# Substitutions in an antibody Fv against a bacterial YecA family protein

The target is a bacterial YecA family protein: MKDVLTIQEPYAAMYEFLKEQYGLSPSDELGGLLGSMSLLADGTPADAAVWTDWMRAVQNARQGAVDMRLNLTPE

The starting Fv, with each chain numbered sequentially, is: VH: QVQLVQSGAEVKKPGASVKVSCKASGYTYSNQKLNWVRQAPGQGLEWMGDIGGFLGRKQYDKKFQGRVTMTRDTSISTAYMELSRLRSDDTAVYYCARFLYHYANGTTESVWGQGTTVTVSS VL: DIQMTQSPSFLSASVGDRVTITCRASQGVSNYLAWYQQKPEKAPKRLIYAGSILDSGVPSRFSGSGSGTEFTLTISSLQPEDFATYYCQQYYGTPHTFGQGTKLEIK

Structure prediction before any mutation:
Amino acid sequence: MKDVLTIQEPYAAMYEFLKEQYGLSPSDELGGLLGSMSLLADGTPADAAVWTDWMRAVQNARQGAVDMRLNLTPE
Amino acid sequence: QVQLVQSGAEVKKPGASVKVSCKASGYTYSNQKLNWVRQAPGQGLEWMGDIGGFLGRKQYDKKFQGRVTMTRDTSISTAYMELSRLRSDDTAVYYCARFLYHYANGTTESVWGQGTTVTVSS
Amino acid sequence: DIQMTQSPSFLSASVGDRVTITCRASQGVSNYLAWYQQKPEKAPKRLIYAGSILDSGVPSRFSGSGSGTEFTLTISSLQPEDFATYYCQQYYGTPHTFGQGTKLEIK
């Protein structure tokens, strides 16, 4: 089992995970997200903002700043 | 199919605020970026900022920092742009816009609101 | 801010002509460039993104090329409905600045 991933491997894993969920239960929101995340021929996302947001998410994860608890907010 | 419908024209005095709404229909409002672009009479397009995206972030042109607030209410598929301390040179048509990338059929498109005219005069 | 300069600012051409509009960025923007068409009293419409990729439904007579600082929009055979103002926009850095526009009129 590898202890280290490249930056792209978690992206590919997330894409695959979401793609499988889309296949089971298609929705416009998930289809739009997958479309935006899909890579163009040059290896960049169709929506350029996705890579920027992804890198911020990676940074947050590396800093331990991601709250993964079930959120039971009143609203 | 997908439409963005904006609130109606506004006439404001200098110093007031305006809040323009942009409601999506035919597509559930999602994590995709919604852009705000304005166009003064007889002038070109000016990007003001965007909201949404993968992490729901906001970006503003520094020109508007401190005067602009972009928000959204996903429960009613509506985004808002509020511009405060209005000046006469804020007179413009304000557009909301999205760029869609559809996984199911590989199509891509831009969707624009019809525009909201804001007139700032004494 | 990254400045976007279009040339020409005004272009007169006949139906059937090949039309070329250029857009220059004050610094490199990779391929993060879009082209828009706007008709009078209407919202803009994106034609091209990522420098060269046509949005769905955009006629194939439109094409985009270039990268870095120099970009070109080409209409291979001008049609009457192409009479409009055209804008480039970079989305490499904030603010996502537009060019000043190119008004295309029929001769």

All structures and changes in binding described here are computed predictions, not measurements.

## Step 1: heavy Tyr101Phe and Tyr103Phe

Problem: Relative to the starting design, our first reference, would heavy Tyr101Phe and Tyr103Phe be expected to raise or lower binding?

Solution: Lower it, most likely. In the reference, heavy Tyr101 rests on target Gly35, Ser36, Ala46 and Asp47, while heavy Tyr103 lies against target Lys19, Tyr22, Gly31 and Leu34. Phenylalanine keeps each ring but removes its hydroxyl, so at least one hydroxyl may matter. The variant cannot be placed reliably on the target, leaving its contacts unknown.

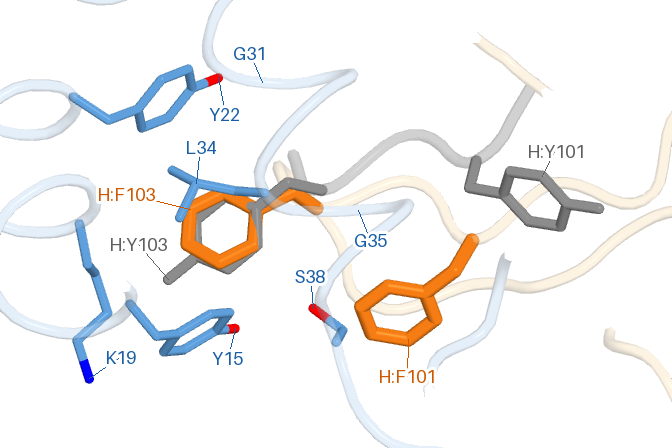
Heavy Tyr101Phe and Tyr103Phe, with old side chains gray, new ones orange, and target residues including Lys19, Tyr22 and Gly35 blue. The close-ups each come from a single predicted structure, whose polar contacts are dashed; the text goes by what most predictions agree on, which may be fewer bonds.

## Step 2: heavy Arg57Tyr and light Asn31Tyr

Problem: Suppose heavy Arg57Tyr and light Asn31Tyr are introduced. What happens to binding?

Solution: It probably weakens. Heavy Arg57 touches the similarly charged target Arg56, and light Asn31 hydrogen-bonds to target Asp42. Any relief from removing the positive charge may be outweighed by a lost bond or an ill-fitting ring, but the new structure is too uncertain to tell.

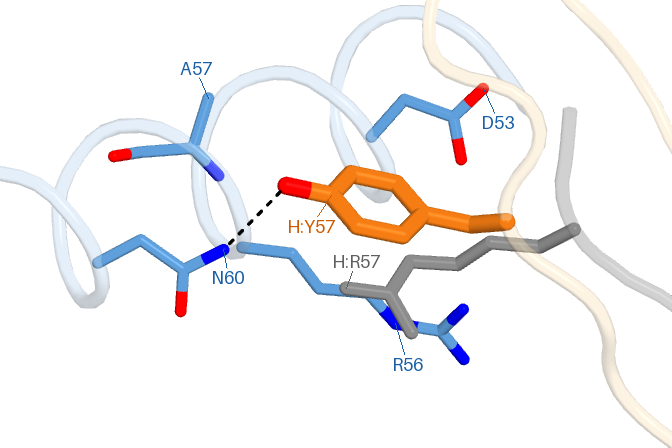
Heavy Arg57Tyr with target Asp53, Arg56, Ala57 and Asn60.

## Step 3: heavy Lys33Arg and Tyr103Asn

Problem: Should we expect heavy Lys33Arg and Tyr103Asn to boost binding?

Solution: No, expect a decline. Arginine preserves the charge of heavy Lys33, which meets target Ala49, whereas asparagine removes the broad ring lying against target Lys19, Tyr22 and Leu34. Losing that surface is a plausible cost, although the substitutions come together and yield no dependable pose.

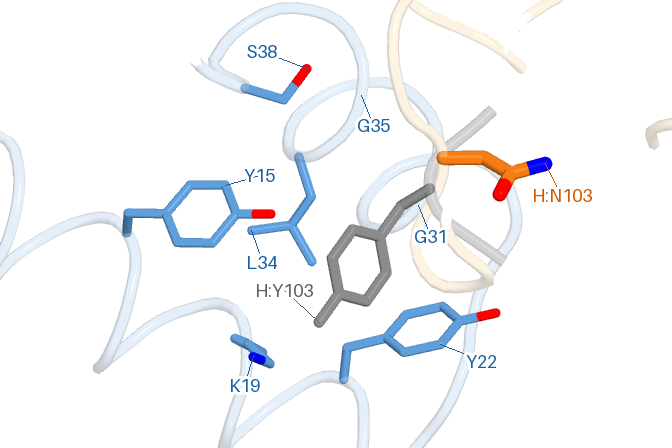
Heavy Tyr103Asn with target residues including Lys19, Tyr22, Gly31 and Leu34.

## Step 4: light Asn31Ser

Problem: Does light Asn31Ser improve binding to the target?

Solution: No, it makes predicted binding worse. Serine is shorter than asparagine and may fail to reach the hydrogen-bond partner, target Asp42. The variant's placement is uncertain, so this is an inference, and it applies only to the present reference.

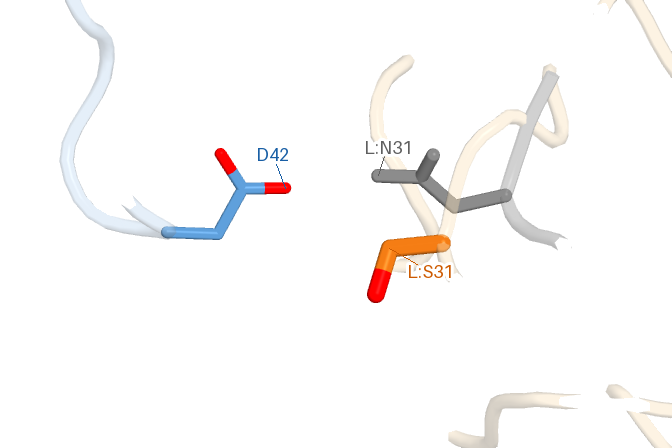
Light Asn31Ser with target Asp42.

## Step 5: heavy Ser30Arg and Tyr101Thr

Problem: Would heavy Ser30Arg and Tyr101Thr be expected to raise or lower binding relative to the reference?

Solution: Most likely lower it. Heavy Ser30 only grazes target Glu29, whose charge could suit arginine. Threonine, however, is probably too small to cover the target patch from Gly35 to Asp47 as heavy Tyr101 does. No reliable complex emerges, and the two effects cannot be separated.

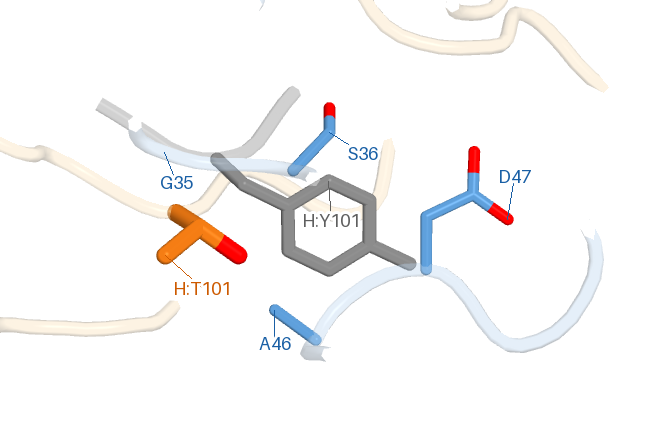
Heavy Tyr101Thr with target Gly35, Ser36, Ala46 and Asp47.

## Step 6: heavy Asn31Ser and light Tyr32His

Problem: Suppose the binder takes on heavy Asn31Ser and light Tyr32His. How does binding respond?

Solution: It likely improves, and this variant becomes the reference. Heavy position 31 trades a faint touch on target Leu33 for one on Glu29, and light His32 meets target Ala48 as tyrosine does, with a smaller ring. Elsewhere, heavy Gln32 loses its hydrogen bond to target Ser36, and heavy Phe54 leaves target Met14. These contacts do not explain the gain, and neither substitution can claim it alone.

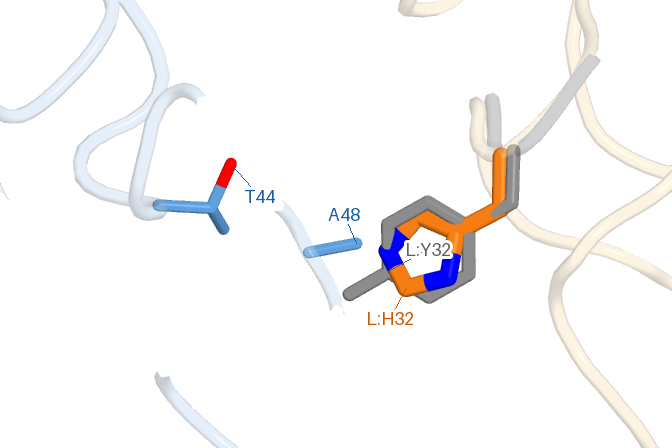
Light Tyr32His with target Thr44 and Ala48.

## Step 7: heavy Tyr29Phe and light Asn31Ser

Problem: Should we expect a boost from heavy Tyr29Phe and light Asn31Ser?

Solution: No, expect a steep decline. Heavy Tyr29 sits against target Gly32 and Leu33, and light Asn31 bonds to target Asp42. The pair removes a hydroxyl from one and an amide from the other. Either polar group could matter, but the variant has no trustworthy pose to show how.

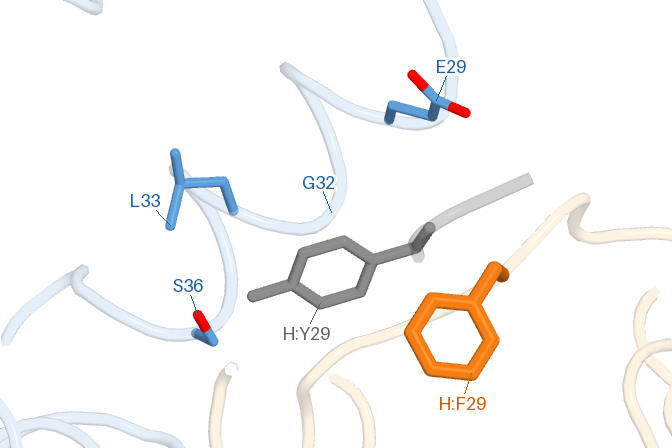
Heavy Tyr29Phe with target Glu29, Gly32, Leu33 and Ser36.

## Step 8: heavy Tyr29Leu and Tyr101Trp

Problem: Do heavy Tyr29Leu and Tyr101Trp improve binding?

Solution: No, predicted binding is far worse. Heavy Leu29 loses the tyrosine's hold on target Gly32 and Leu33. Heavy Trp101 merely brushes target Gly35, giving up Ser36, Ala46 and Asp47. The binder shifts, bringing heavy Thr28 and Ser31 against target Glu29 but breaking hydrogen bonds from heavy Tyr27 and Ser30. Shape seems to count for more here than hydrophobic character alone.

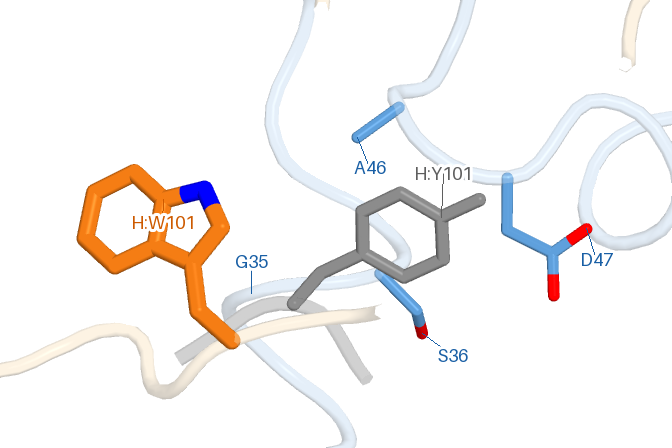
Heavy Tyr101Trp with target Gly35, Ser36, Ala46 and Asp47.

## Step 9: heavy Leu100Arg

Problem: Compared with the reference, is heavy Leu100Arg expected to raise or lower binding?

Solution: Lower it, most likely. Leucine has no lasting target contact, while arginine forms a salt bridge with target Asp28, and heavy Gln32 gains hydrogen bonds to target Gly32 and Ser36. However, heavy Tyr27 loses its contact with target Asp28 and its bond to the Gly32 backbone, and heavy Tyr29 leaves target Leu33. The salt bridge apparently does not repay this disturbance.

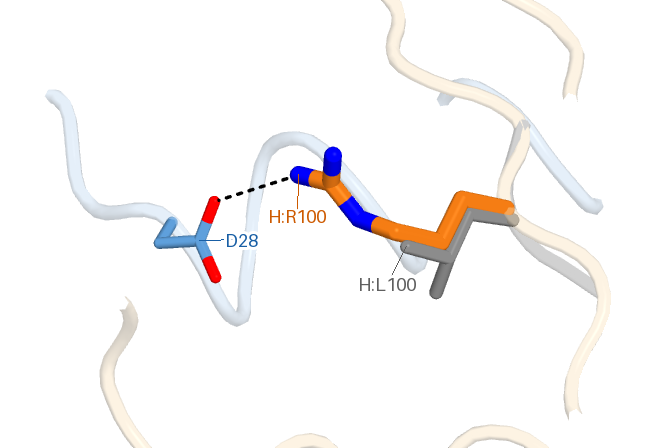
Heavy Leu100Arg with target Asp28.

## Step 10: heavy Tyr101Phe and His102Thr

Problem: Suppose heavy Tyr101Phe and His102Thr are made together. What happens to binding?

Solution: It probably weakens sharply. Heavy His102 only skims target Gly31 and Gly35, whereas heavy Tyr101 covers a broad patch. The tyrosine hydroxyl is again a suspect, though the histidine might support the shape of CDR-H3. The new contacts cannot be modelled with confidence.

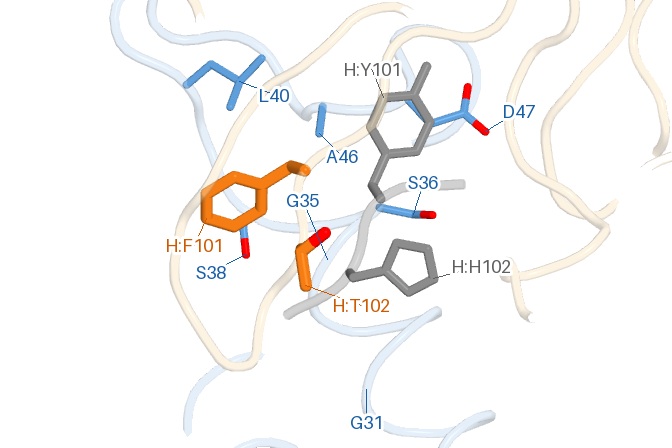
Heavy Tyr101Phe and His102Thr with target residues including Gly31, Gly35, Ala46 and Asp47.

## Step 11: heavy Ser30Thr

Problem: Should we expect heavy Ser30Thr to strengthen binding?

Solution: No, expect it to fall. Threonine keeps serine's backbone and side-chain hydrogen bonds to target Glu29, but its added methyl group may nudge CDR-H1. Heavy Tyr29 leaves target Leu33 and meets Asp28, and heavy Tyr27 loses its bond to target Gly32. New hydrogen bonds from heavy Ser31 and Gln32 seem not to compensate.

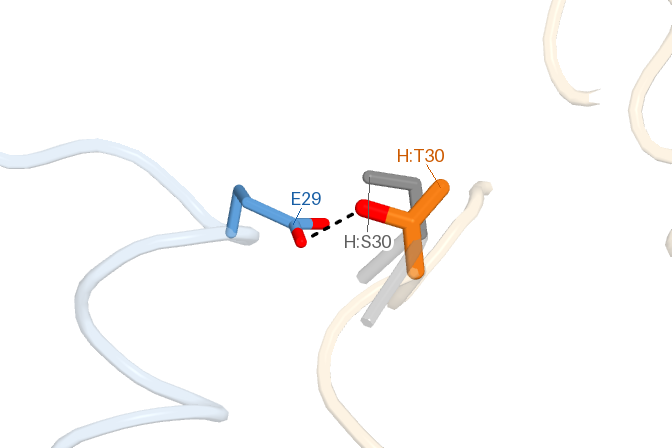
Heavy Ser30Thr with target Glu29.

## Step 12: heavy Tyr101Asn and light Asn31Asp

Problem: Do heavy Tyr101Asn and light Asn31Asp improve binding?

Solution: No, modelled binding is much worse. Heavy Asn101 bonds to the backbone of target Gly35 and still touches Ala46, but no longer covers Ser36 or Asp47. Light Asp31 replaces a hydrogen bond to target Asp42 with a nearby like charge. Heavy Tyr103 also loses its backbone bond to target Gly31, and light Tyr91 leaves target Ala48. Repulsion and reduced packing may both contribute.

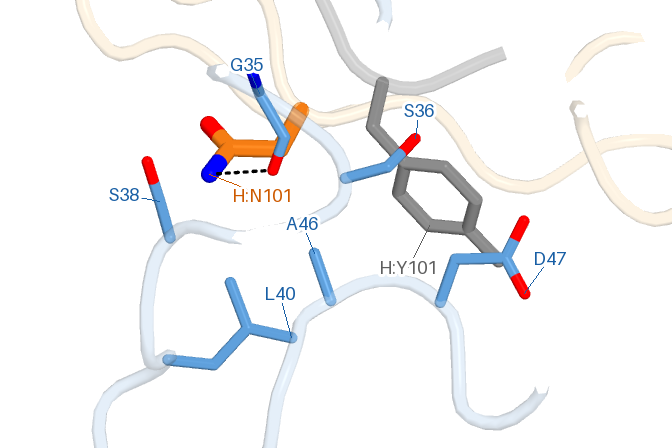
Heavy Tyr101Asn with target residues including Gly35, Ser36, Ala46 and Asp47.

## Step 13: heavy Leu55Trp and light Thr94Ser

Problem: Would heavy Leu55Trp and light Thr94Ser be expected to raise or lower binding?

Solution: Raise it, most likely, and both enter the reference. Heavy Leu55 reaches only target Arg56, whereas tryptophan spreads across Asp53, Arg56 and Ala57. A broad, flat ring suits a helix face offering a small alanine and a long arginine. Heavy Thr28 also gains contact with target Glu29. Light position 94 makes no steady contact before or after, and this step does not isolate either substitution.

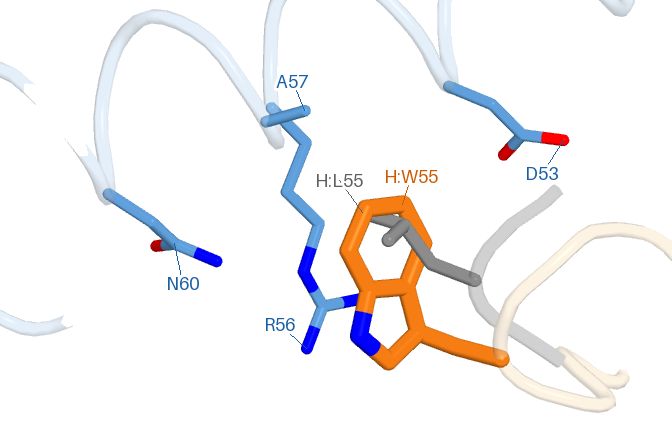
Heavy Leu55Trp with target Asp53, Arg56, Ala57 and Asn60.

## Step 14: light Tyr49Leu and Ile53Arg

Problem: Suppose light Tyr49Leu and Ile53Arg are introduced. How does binding change?

Solution: It probably weakens greatly. Both original side chains press against target Leu40. Light Leu49 only grazes target Leu40 and Ala46, while light Arg53 keeps its contact but brings a charge beside that nonpolar leucine. Poorer hydrophobic cover is a plausible cause, and heavy Tyr103 also loses its backbone bond to target Gly31.

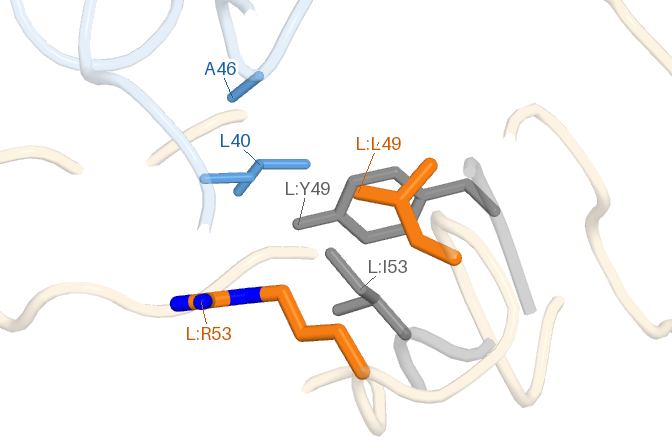
Light Tyr49Leu and Ile53Arg with target Leu40 and Ala46.

## Step 15: light Asn31Ser

Problem: Should we expect light Asn31Ser to boost binding in the current reference?

Solution: No, expect little change, so the reference keeps asparagine. Serine gives up the hydrogen bond to target Asp42, and heavy Tyr103 loses its bond to target Gly31. Meanwhile, the charge of heavy Arg57 moves away from target Arg56, possibly offsetting those losses. Comparison with step 4 suggests that this substitution's cost depends on the surrounding design.

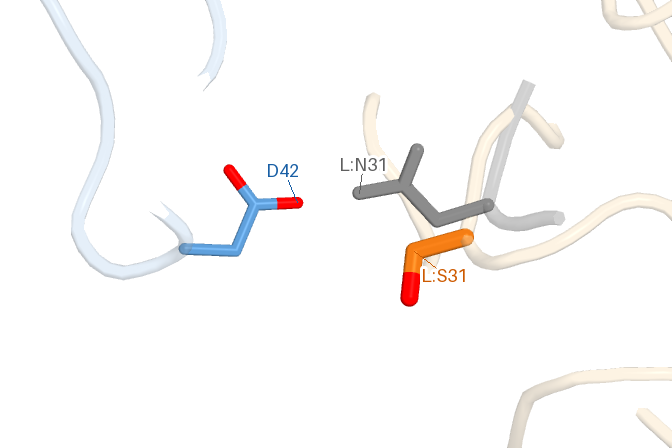
Light Asn31Ser with target Asp42.

## Step 16: heavy Trp55His

Problem: Does heavy Trp55His improve binding?

Solution: No, it is predicted to make binding worse. Histidine hydrogen-bonds to target Asp53 but surrenders tryptophan's spread across Asp53, Arg56 and Ala57. Heavy Thr28 also loses its hold on target Glu29, although heavy Gln32 regains its bond to target Ser36. Broad coverage appears more valuable at heavy position 55 than a polar contact.

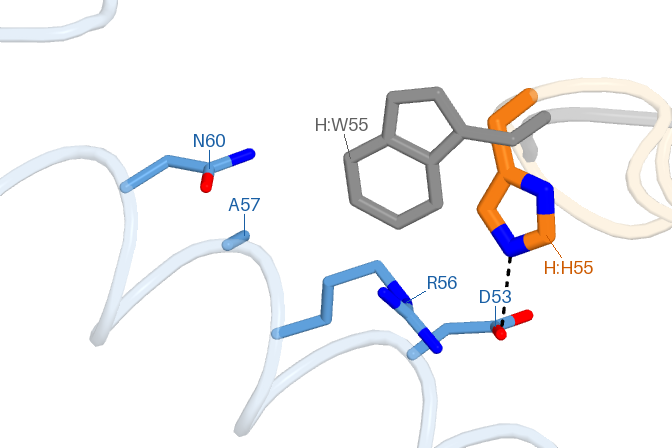
Heavy Trp55His with target Asp53, Arg56, Ala57 and Asn60.

## Step 17: heavy Tyr29Phe and Gly53Thr

Problem: Relative to the reference, would heavy Tyr29Phe and Gly53Thr raise or lower predicted binding?

Solution: Lower it, most likely by a wide margin. Heavy Tyr29, against target Gly32 and Leu33, loses its hydroxyl. Heavy Gly53 lies just within reach of target Asp53, where a branched threonine could crowd the interface or strain CDR-H2. With no reliable pose, both explanations remain tentative.

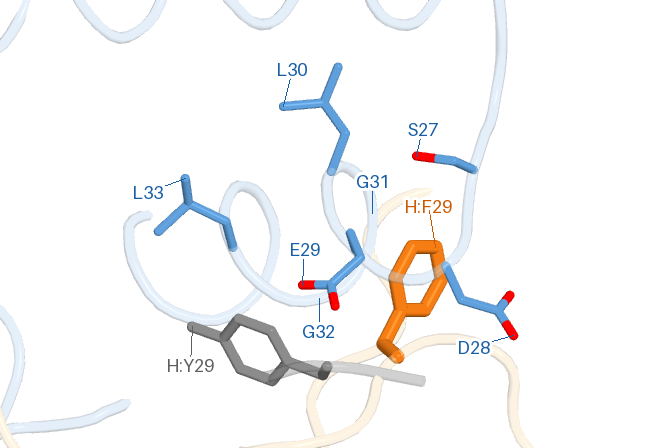
Heavy Tyr29Phe, laid onto the earlier design's pose, with target residues Ser27 through Leu33.

## Step 18: heavy Lys33Arg

Problem: Suppose heavy Lys33Arg is introduced alone. What happens to binding?

Solution: It likely improves, and the variant becomes the reference. Arginine meets target Ala49 just as lysine does, so the benefit may be indirect. Heavy Arg57 settles against target Thr52, away from the like charge of Arg56, although heavy Phe54 loses contact with target Asp53. The result points toward heavy Tyr103Asn as the liability in step 3, though the reference there differs.

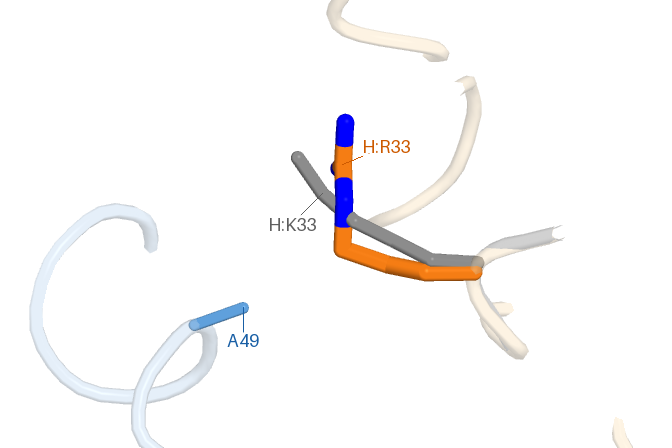
Heavy Lys33Arg with target Ala49.

## The resulting design

The best design comes from step 18: VH: QVQLVQSGAEVKKPGASVKVSCKASGYTYSSQRLNWVRQAPGQGLEWMGDIGGFWGRKQYDKKFQGRVTMTRDTSISTAYMELSRLRSDDTAVYYCARFLYHYANGTTESVWGQGTTVTVSS VL: DIQMTQSPSFLSASVGDRVTITCRASQGVSNHLAWYQQKPEKAPKRLIYAGSILDSGVPSRFSGSGSGTEFTLTISSLQPEDFATYYCQQYYGSPHTFGQGTKLEIK

It carries heavy Asn31Ser, Lys33Arg and Leu55Trp with light Tyr32His and Thr94Ser. Its predicted binding is far better than that of the start, and its interface is modelled with confidence.

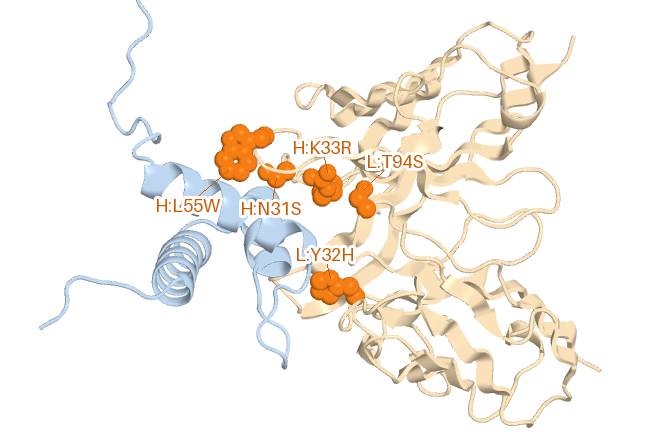
The final complex, with the target pale blue, the binder pale orange, and side chains that differ from the start as orange spheres.

## What this target wants from a binder

The predictions favor aromatic rings against the target's glycine-rich helix around Gly31, Gly32 and Gly35, supplied by heavy Tyr27, Tyr29, Tyr101 and Tyr103. Every variant replacing any of the last three fares worse, though always alongside another substitution. Heavy Thr28 and Ser30 add hydrogen bonds around target Asp28 and Glu29, with serine preferred over threonine at position 30.

Along target Ala49 to Ala57, they favor arginine at heavy 33 and a broad tryptophan at heavy 55. On the light chain, they favor Tyr49 and Ile53 as hydrophobic cover for target Leu40, and a neutral polar residue at position 31 near target Asp42, while Tyr91 rests on target Ala48.

They argue against a negative charge beside target Asp42, reduced cover over target Leu40, and new salt bridges or hydrogen bonds gained at the expense of existing aromatic contacts.